A Minibinder Against a Bacterial Acyl-ACP Thioesterase: What Its Interface Asks For

The target is an acyl-ACP thioesterase from bacteria, an enzyme that frees fatty acids from their carrier protein; the sequence here may be one domain of it.

Target sequence: MDSTSIYSEHFEVRASEVDTNGKITLSSICSLFQEVAGNHALLLNFDITDLHKQDLTWVLHRMDIKIKRFPKWRESITIETWPAAGDALRAYRNYRILDEENNELVVCLSYWMMISMKTRRPVRMTEDILNTRLSDRDNVLAVRSDKIPRIEEPASQKEIPVRRSDLDMNQHVNNTRYLEWMSEPLNEGQISRVNAVDILFLREAVYGDVILSQVKASEHESTLHQLRNQNDEIIAQARFSHS

The binder is a minibinder of 63 residues.

Starting binder: MTLEEAQALFQKQYEQAKAKGESKGYEVEPFDLTEEDYEQSKDAIEEIADIFLDDNGEFKGPF

In silico complex, binder last:
């Protein structure tokens, strides 16, 4: 197995990444995932510039996260990441968070599409687009095909104006903020007991939007989550599972 | 969704993108969905339809 097909990076959990209980937040975990994925692409000297020359860009549309426990403030962790081939429309990226004893703390399978920058519509996932060194390591989770139900009558909701600090370099809201917004209607006990997240990213948000974060209890100790914008459009959906 | 329905979906998406491209001055290429693409991707096609289309079957996009 080539050492560049699976990328690994060490971190110490920082104070800025934790909640009031000293545990890393969901949004911080996803920010670290974004960082290691970017560093892996850079290490490979991957042909990202060739994709941009063709007016193509990767778009994250789903993340499936399983959490045995949240890393704590000052805990040393290792994050591994590797891409995987999918089908004509989707590709995957895997993540693992390991503690110092190599116990698996968090796994994530993320789902990506290639989008035309001109049309903002999906394009075929060709072998040239998947031009990366793939490992033979299995995906951390099985690929999902199930839907996340819409919320028609939320039990609770919160209104969140988009702030400048929510934006990334492309002037769109960073996807990691969606998880933070979805968590806002939950109480501390619910947040601390999250052991799984399945999230769909459906529409971008921009500065000036007002987000309505909606939640409803569901079967098997889960909650359904939905973000709407001021035009009543659903921008993201999720199911959080709680232990 | 059947192969024929999936091909119609991608053709509809192409026609909408082509019309937008003509008004903005750029060309758009079709996504020619083969039977092999369909068999490989049919769960993805249904997820894409749920994500990108509104209740009237019109493209809403993630962007």
């Amino acid at each position: 197995m080539d050492s560049t097909s699976i990328y690994s990076e060490h971190f110490e959990v920082r104070a800025s990444e934790v909640d009031t209980n000293g545990k890393i937040t969901l949004s911080s975990i996803c920010s670290l995932f974004q960082e290691v994925a970017g560093n892996h692409a850079l290490l490979l000297n991957f042909d990202i510039t060739d994709l941009h020359k063709q007016d193509l860009t990767w778009v994250l549309h789903r993340m499936d996260i399983k959490i045995k426990r949240f890393p704590k403030w000052r805990e040393s962790i290792t994050i591994e990441t590797w891409p995987a081939a999918g089908d004509a429309l989707r590709a995957y990226r895997n993540y693992r968070i390991l503690d110092e004893e190599n116990n698996e703390l968090v796994v994530c399978l993320s789902y990506w599409m290639m989008i035309s920058m001109k049309t903002r519509r999906p394009v075929r996932m060709t072998e040239d687009i998947l031009n990366t060194r793939l490992s033979d390591r299995d995906n951390v989770l099985a690929v999902r095909s199930d839907k996340i139900p819409r919320i028609e009558e939320p039990a609770s909701q919160k209104e969140i104006p988009v702030r400048r600090s929510d934006l990334d370099m492309n002037q769109h809201v960073n996807n990691t903020r969606y998880l933070e917004w979805m968590s806002e209607p939950l109480n501390e006990g619910q947040i601390s007991r999250v052991n799984a997240v399945d999230i769909l990213f459906l529409r971008e948000a921009v500065y000036g939007d007002v987000i309505l974060s909606q939640v409803k209890a569901s079967e098997h100790e889960s909650t359904l989550h939905q973000l709407r914008n001021q035009n009543d459009e659903i921008i993201a959906q999720a199911r959080f599972s709680h232990s | 969704m059947t192969l024929e329905e999936a091909q119609a979906l991608f053709q509809k998406q192409y026609e909408q993108a082509k019309a937008k491209g003509e008004s903005k001055g750029y060309e758009v290429e079709p996504f020619d969905l083969t039977e092999e693409d369909y068999e490989q991707s049919k769960d993805a096609i249904e997820e894409i339809a749920d994500i990108f289309l509104d209740d009237n079957g019109e493209f809403k996009g993630p962007f």

The site on the target combines strands and loops. Val59, Leu89, Met113 and Ile115 give it greasy patches, and Arg62, Arg90, Lys118, Arg120, Arg121, Arg124 and Arg203 make it strongly basic. The starting binder covers it with two helices and several loops. Both the structures and the binding outcomes below are computed, not measured, so whether any design really binds is unknown. Each round tries a swap on the running best, which is replaced only when the variant is predicted to bind better.

Alanine 17, on the binder's helix 1, is a small residue resting on target Thr119. Tell me if alanine 17 to methionine compromises binding.
Result: Yes, binding is predicted to be compromised, and the running best stays. The model cannot settle on a position for Met17, so there are no new contacts to read. The longer side chain may be too bulky for this spot.

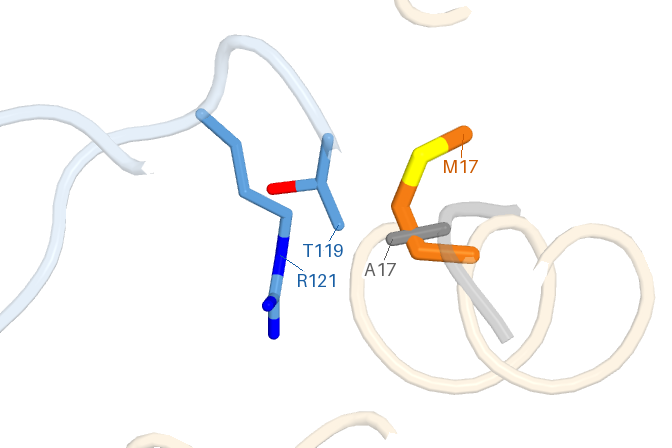
Alanine 17 to methionine, with the old side chain in gray, the new one in orange and target Thr119 and Arg121 in blue. Each close-up shows one of several predicted models, with close polar atoms joined by dashes; the description keeps to bonds found in a majority of the models.

The same alanine, still against target Thr119, now meets a charged replacement. Would swapping the running best for the alanine 17 to glutamate variant improve our hit against the target?
Result: No, it's a lateral change by prediction, so the running best stays. The binder's pose shifts, and Glu17 only grazes target Arg121. Attraction between opposite charges may make up for a poorer fit, but so slight a contact leaves this unsure.

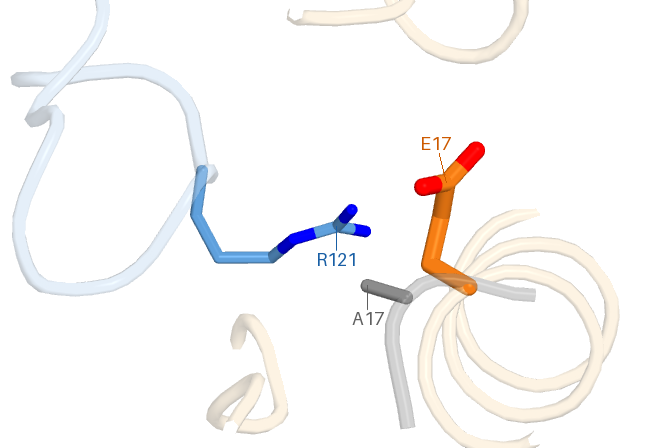
Alanine 17 to glutamate near target Arg121, with the old binder laid onto the new pose.

Lysine 20, also on helix 1, has no lasting contact with the target. Would the lysine 20 to glutamate variant bind the target better or worse than the running best?
Result: Better than the reference, the model predicts, and it becomes the running best. Glu20 forms a salt bridge with target Arg120. Elsewhere, Gln13 gains a hydrogen bond to target Arg121. Trading a positive charge for a negative one probably suits a surface this rich in arginine.

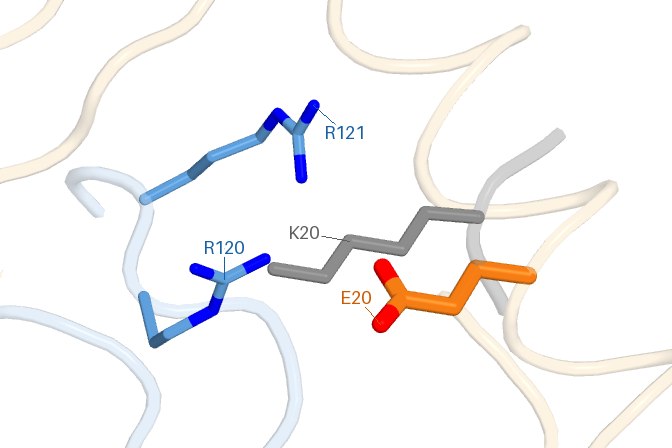
Lysine 20 to glutamate, with target Arg120 and Arg121.

Glutamine 16, on helix 1, hydrogen-bonds to target Arg121. Would you please tell me where the glutamine 16 to glutamate variant stands relative to the running best in terms of binding the target?
Result: Level with the reference, as predicted, so the running best stays. Glu16 replaces the hydrogen bond with a salt bridge to the same arginine. Meanwhile Lys60 and Gly61 lose backbone hydrogen bonds to target Arg203, which may cancel the gain.

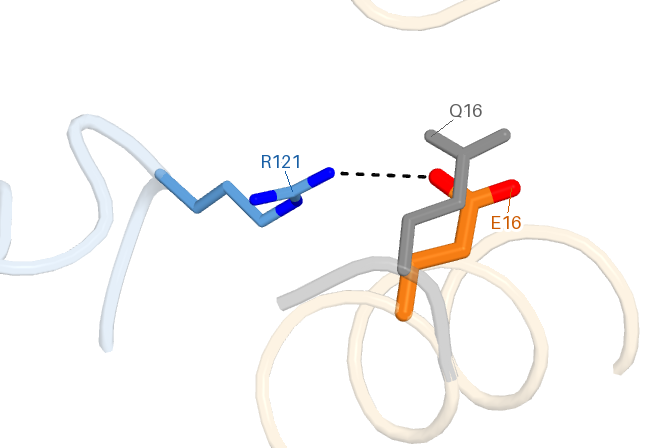
Glutamine 16 to glutamate, with target Arg121.

Aspartate 37, on helix 2, packs against target Ala88 and forms a salt bridge with target Arg124. Tell me plainly whether aspartate 37 to serine helps or harms the binder's binding.
Result: Harms, by prediction, and the running best stays. Ser37 hardly reaches Arg124, and Pro62 loses its backbone hydrogen bond with target Glu204. Serine has no charge to offer the arginine, which is the likely cost.

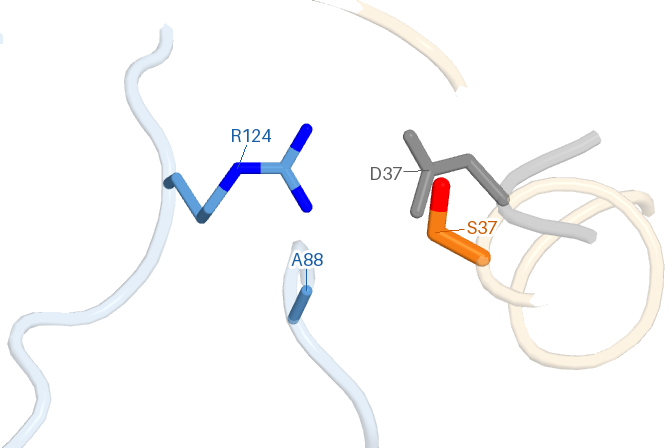
Aspartate 37 to serine, with target Ala88 and Arg124.

Two swaps come together: phenylalanine 10 to methionine on helix 1, where the ring packs against target Leu89, and aspartate 55 to asparagine in a loop, where the acid pairs with target Arg150. Tell me if this double swap compromises binding.
Result: Yes, predicted binding is compromised, and the running best stays. Neither Met10 nor Asn55 keeps a steady contact. An aromatic contact and a charge pair vanish at once, so this round cannot say which loss matters.

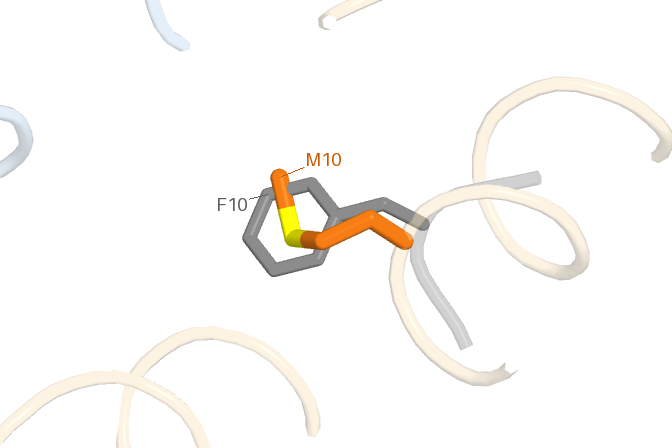
Phenylalanine 10 to methionine, with the old binder laid onto the new pose and no target residue close enough to be drawn.

Isoleucine 48, on helix 2, touches target Leu89, Met113 and Pro122. Would swapping the running best for the isoleucine 48 to glutamate variant improve our hit against the target?
Result: No, it's expected to be a lateral change, so the running best stays. Glu48 keeps only the contact with Pro122. The contacts do not explain why giving up the other greasy partners costs nothing.

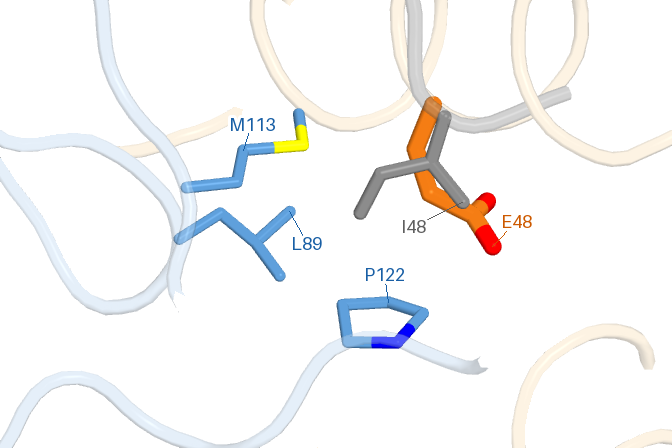
Isoleucine 48 to glutamate, with target Leu89, Met113 and Pro122.

Again two swaps: alanine 17 to tyrosine, where alanine now packs on target Thr119 and Arg121, and leucine 33 to glutamate, in a loop where leucine only grazes target Arg124. Would this variant bind the target better or worse than the running best?
Result: Worse than the reference, by a wide predicted margin, and the running best stays. Neither new side chain gets a reliable position. Tyrosine's bulk at 17 is a plausible culprit, but the pair is not separated.

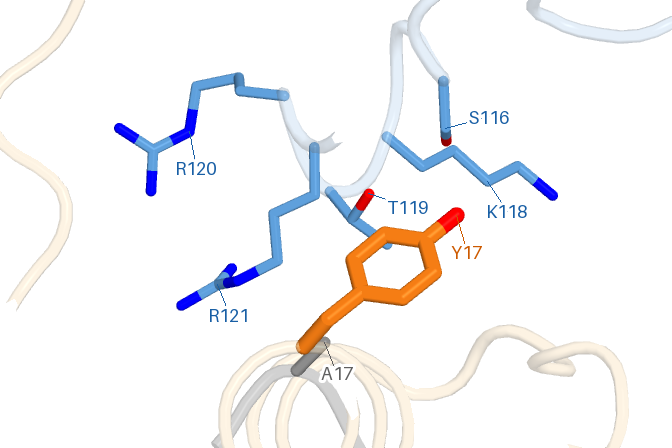
Alanine 17 to tyrosine, laid onto the earlier design's pose, with target Ser116, Lys118, Thr119, Arg120 and Arg121.

Aspartate 55, with its salt bridge to target Arg150, is now changed alone. Would you please tell me where the aspartate 55 to asparagine variant stands relative to the running best in terms of binding the target?
Result: Level with the reference, by prediction, so the running best stays. Asn55 has no steady contact, yet the lost charge pair seems to matter little. That shifts suspicion for the earlier double swap toward phenylalanine 10 to methionine.

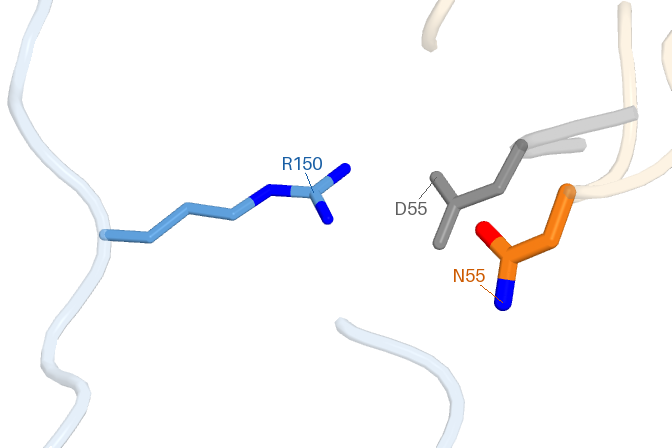
Aspartate 55 to asparagine, with target Arg150.

This round pairs aspartate 43 to glutamate, on helix 2 against target Ser145, with phenylalanine 59 to methionine, in a loop against target Arg120 and Arg121. Tell me plainly whether the pair helps or harms the binder's binding.
Result: Harms, the model predicts, and the running best stays. Glu43 still packs on Ser145, but Met59 holds nothing steadily, and Phe52 loses target Ile115. Losing an aromatic ring beside two arginines may be the cost, though the swaps came together.

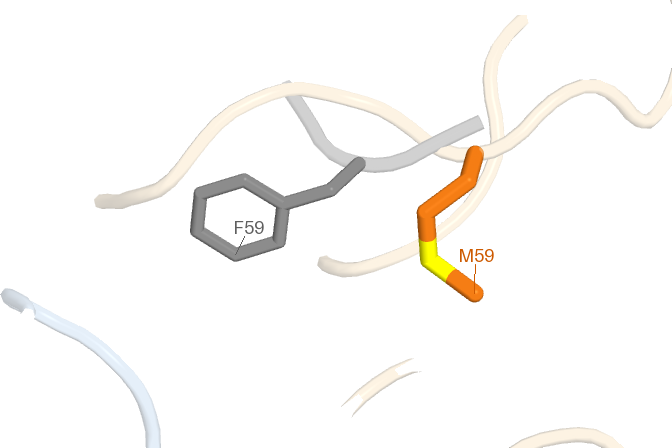
Phenylalanine 59 to methionine, with the old binder laid onto the new pose and no target residue close enough to be drawn.

Aspartate 43 to glutamate returns, joined by alanine 44 to proline. Asp43 packs on target Ser145, and Ala44, beside it in helix 2, on target Leu89 and Arg90. Tell me if this pair compromises binding.
Result: Yes, binding is predicted to be badly compromised, and the running best stays. Neither new residue can be placed with confidence. Proline tends to disrupt a helix, which is the likelier trouble, but this round does not isolate it.

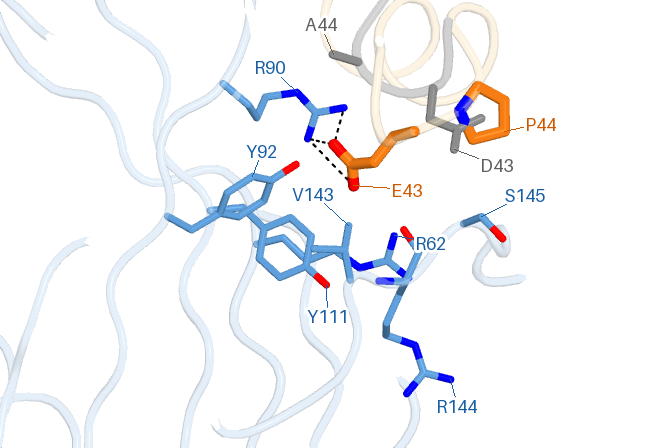
Aspartate 43 to glutamate and alanine 44 to proline, with target Arg62, Arg90, Tyr92, Tyr111, Val143, Arg144 and Ser145.

Alanine 17, packed on target Thr119 and Arg121, is tried with a polar side chain. Would swapping the running best for the alanine 17 to asparagine variant improve our hit against the target?
Result: No, a setback by prediction, and the running best stays. Asn17 keeps Thr119 and hydrogen-bonds to Arg121. However, Gln13 and Gln16 lose their hydrogen bonds to that arginine, and Tyr26 loses its bond to the backbone of target Lys118. One new bond may not repay three.

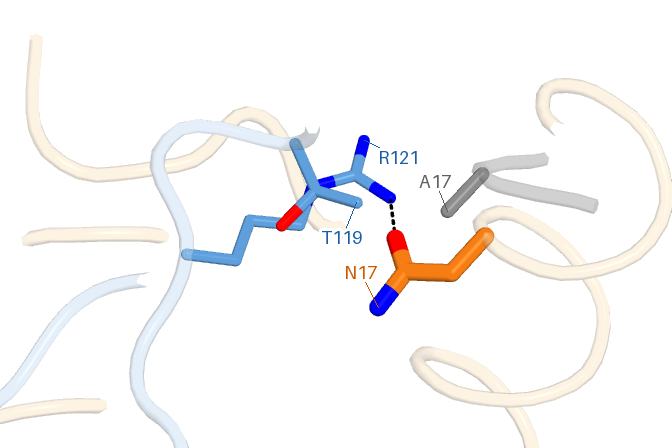
Alanine 17 to asparagine, with target Thr119 and Arg121.

Two acids change together: glutamate 20 to aspartate, where glutamate pairs with target Arg120, and glutamate 47 to leucine, on helix 2, where glutamate packs on target His61 and forms salt bridges with target Arg62 and Arg90. Would this variant bind the target better or worse than the running best?
Result: Neither; about the same, by prediction, so the running best stays. Asp20 has no steady contact, while Leu47 packs on target His61 and Leu200. Leucine's greasy contact may offset the lost charge pairs, but the two effects cannot be told apart.

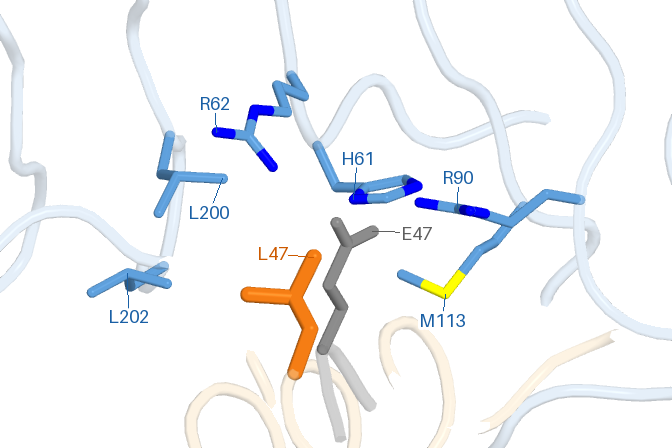
Glutamate 47 to leucine, with target His61, Arg62, Arg90, Met113, Leu200 and Leu202.

Aspartate 50 to glutamate, on helix 2, where aspartate just brushes target Leu202, joins glycine 61 to aspartate, in a loop where glycine's backbone hydrogen-bonds to target Arg203. Would you please tell me where this variant stands relative to the running best in terms of binding the target?
Result: Ahead of the reference, by prediction, and it becomes the running best. Glu50 packs on Leu202, and Asp61 packs on target Arg120 and forms a salt bridge with it. The added negative charge likely suits this basic surface, though the credit cannot be divided.

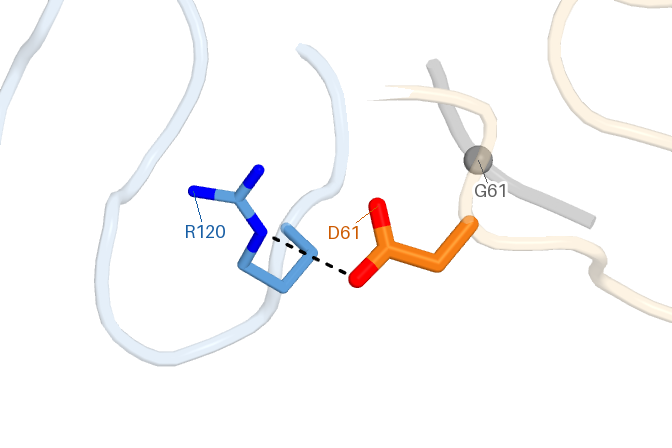
Glycine 61 to aspartate, with target Arg120.

Isoleucine 48, against target Leu89, Met113 and Pro122, is now cut back. Tell me plainly whether isoleucine 48 to alanine helps or harms the binder's binding.
Result: Helps, by prediction, and the variant becomes the running best. Ala48 keeps only Met113, but Phe31 gains target Ala88 and a backbone hydrogen bond to target Arg124, and Asp37 packs on Ala88. A smaller side chain may let its neighbours settle better.

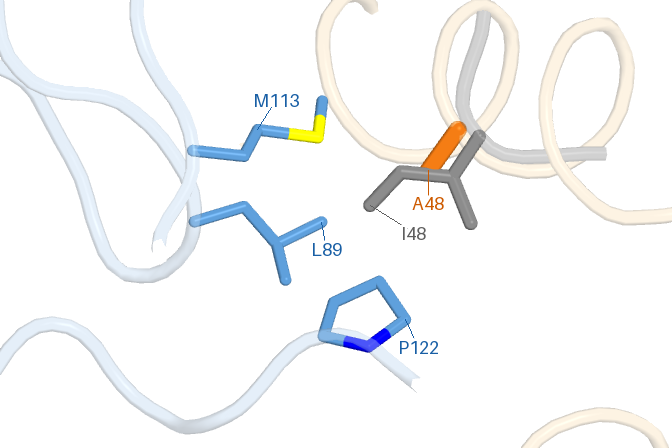
Isoleucine 48 to alanine, with target Leu89, Met113 and Pro122.

Tyrosine 26, in a loop, packs on target Lys118 and hydrogen-bonds to its backbone. Tell me if tyrosine 26 to arginine compromises binding.
Result: Yes, binding is predicted to be compromised, and the running best stays. Arg26 keeps both contacts, while Phe31 loses target Ala88. Placing a positive charge beside a lysine is probably unfavourable.

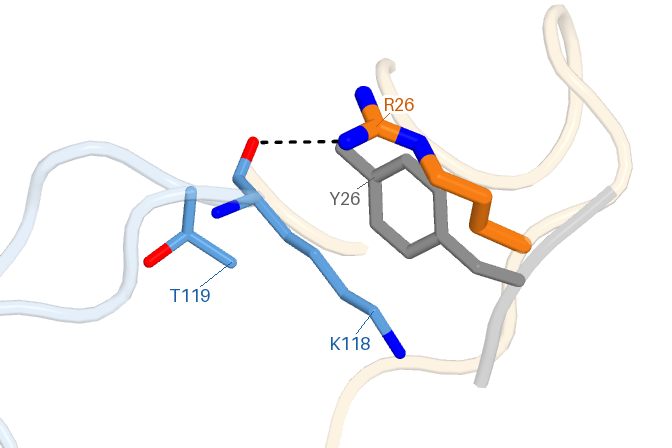
Tyrosine 26 to arginine, with target Lys118 and Thr119.

Isoleucine 51, on helix 2, packs on target His61. Would swapping the running best for the isoleucine 51 to glutamine variant improve our hit against the target?
Result: No, a large setback is predicted, and the running best stays. Gln51 actually gains contacts: hydrogen bonds to His61 and to the backbone of target Phe201, and packing on target Leu202. Gln13, though, loses its hydrogen bond to target Arg121. The contacts do not account for so large a drop; burying a polar group may be part of it.

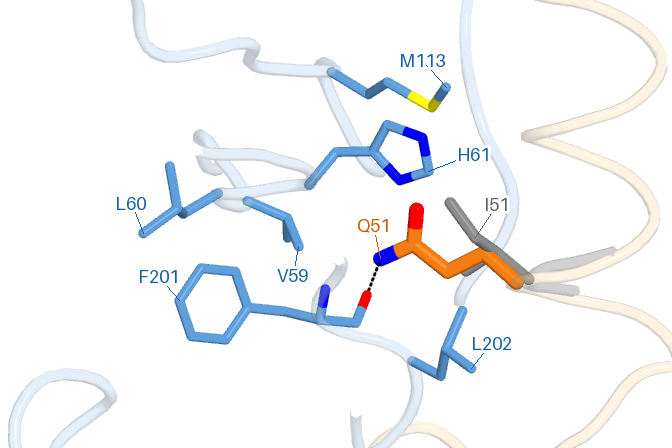
Isoleucine 51 to glutamine, with target Val59, Leu60, His61, Met113, Phe201 and Leu202.

Glutamine 13 to glutamate, on helix 1, where glutamine hydrogen-bonds to target Arg121, comes with phenylalanine 52 to tyrosine, on helix 2, where the ring packs on target Ile115 and Pro122. Would this variant bind the target better or worse than the running best?
Result: Worse than the reference, by a wide predicted margin, and the running best stays. Glu13 gains a salt bridge with Arg121, but Tyr52 keeps only Pro122. Tyrosine's added polar group may sit poorly in a greasy spot, though the pair leaves this unproven.

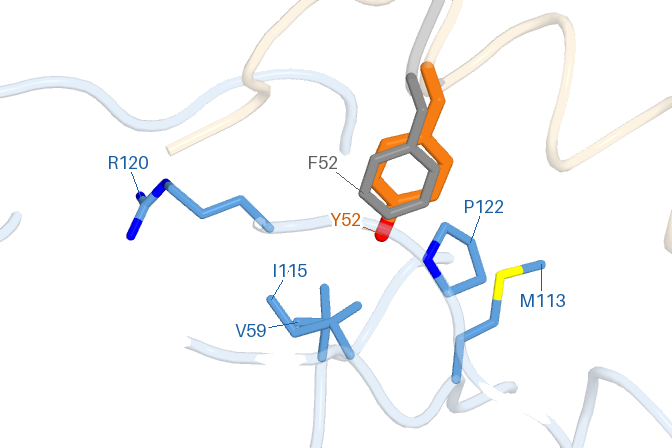
Phenylalanine 52 to tyrosine, with target Val59, Met113, Ile115, Arg120 and Pro122.

The overall best is therefore the variant made by isoleucine 48 to alanine, which also carries lysine 20 to glutamate, aspartate 50 to glutamate and glycine 61 to aspartate. It is predicted to bind far better than the starting binder.

Final binder: MTLEEAQALFQKQYEQAKAEGESKGYEVEPFDLTEEDYEQSKDAIEEAAEIFLDDNGEFKDPF

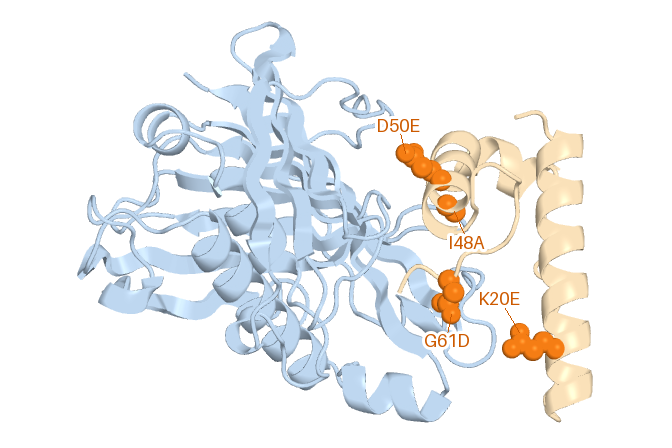
The whole final complex, with the target in pale blue, the binder in pale orange and the side chains that differ from the start as orange spheres.

What this target wants from a binder, as far as the predictions go, is negative charge placed against its arginines. They favor an acid at 20, where the starting lysine did worse, and at 37, facing Arg124. An acid at 61, facing Arg120, also looks favorable, though it arrived together with glutamate at 50. More acid is not always better: glutamate at 16 changes nothing, and losing the acid at 55 costs nothing. At 26, the predictions favor tyrosine over arginine beside Lys118.

The greasy contacts need matching side chains. The predictions favor isoleucine at 51 over glutamine, and an aromatic ring at 10 against Leu89. Phenylalanine at 52 and 59 looks worth keeping, but with less certainty, because each was changed only alongside another residue. Position 48 is the exception, where small alanine is favored over isoleucine and even glutamate is tolerated.

Position 17 is best left as alanine: methionine and asparagine are predicted to hurt, glutamate only breaks even, and tyrosine appears in a variant that fares far worse. Proline within helix 2 is best avoided, although it too was tested only in a pair. Finally, a new contact is no guarantee of a gain, since asparagine at 17 and glutamine at 51 both add hydrogen bonds and are still predicted to bind worse.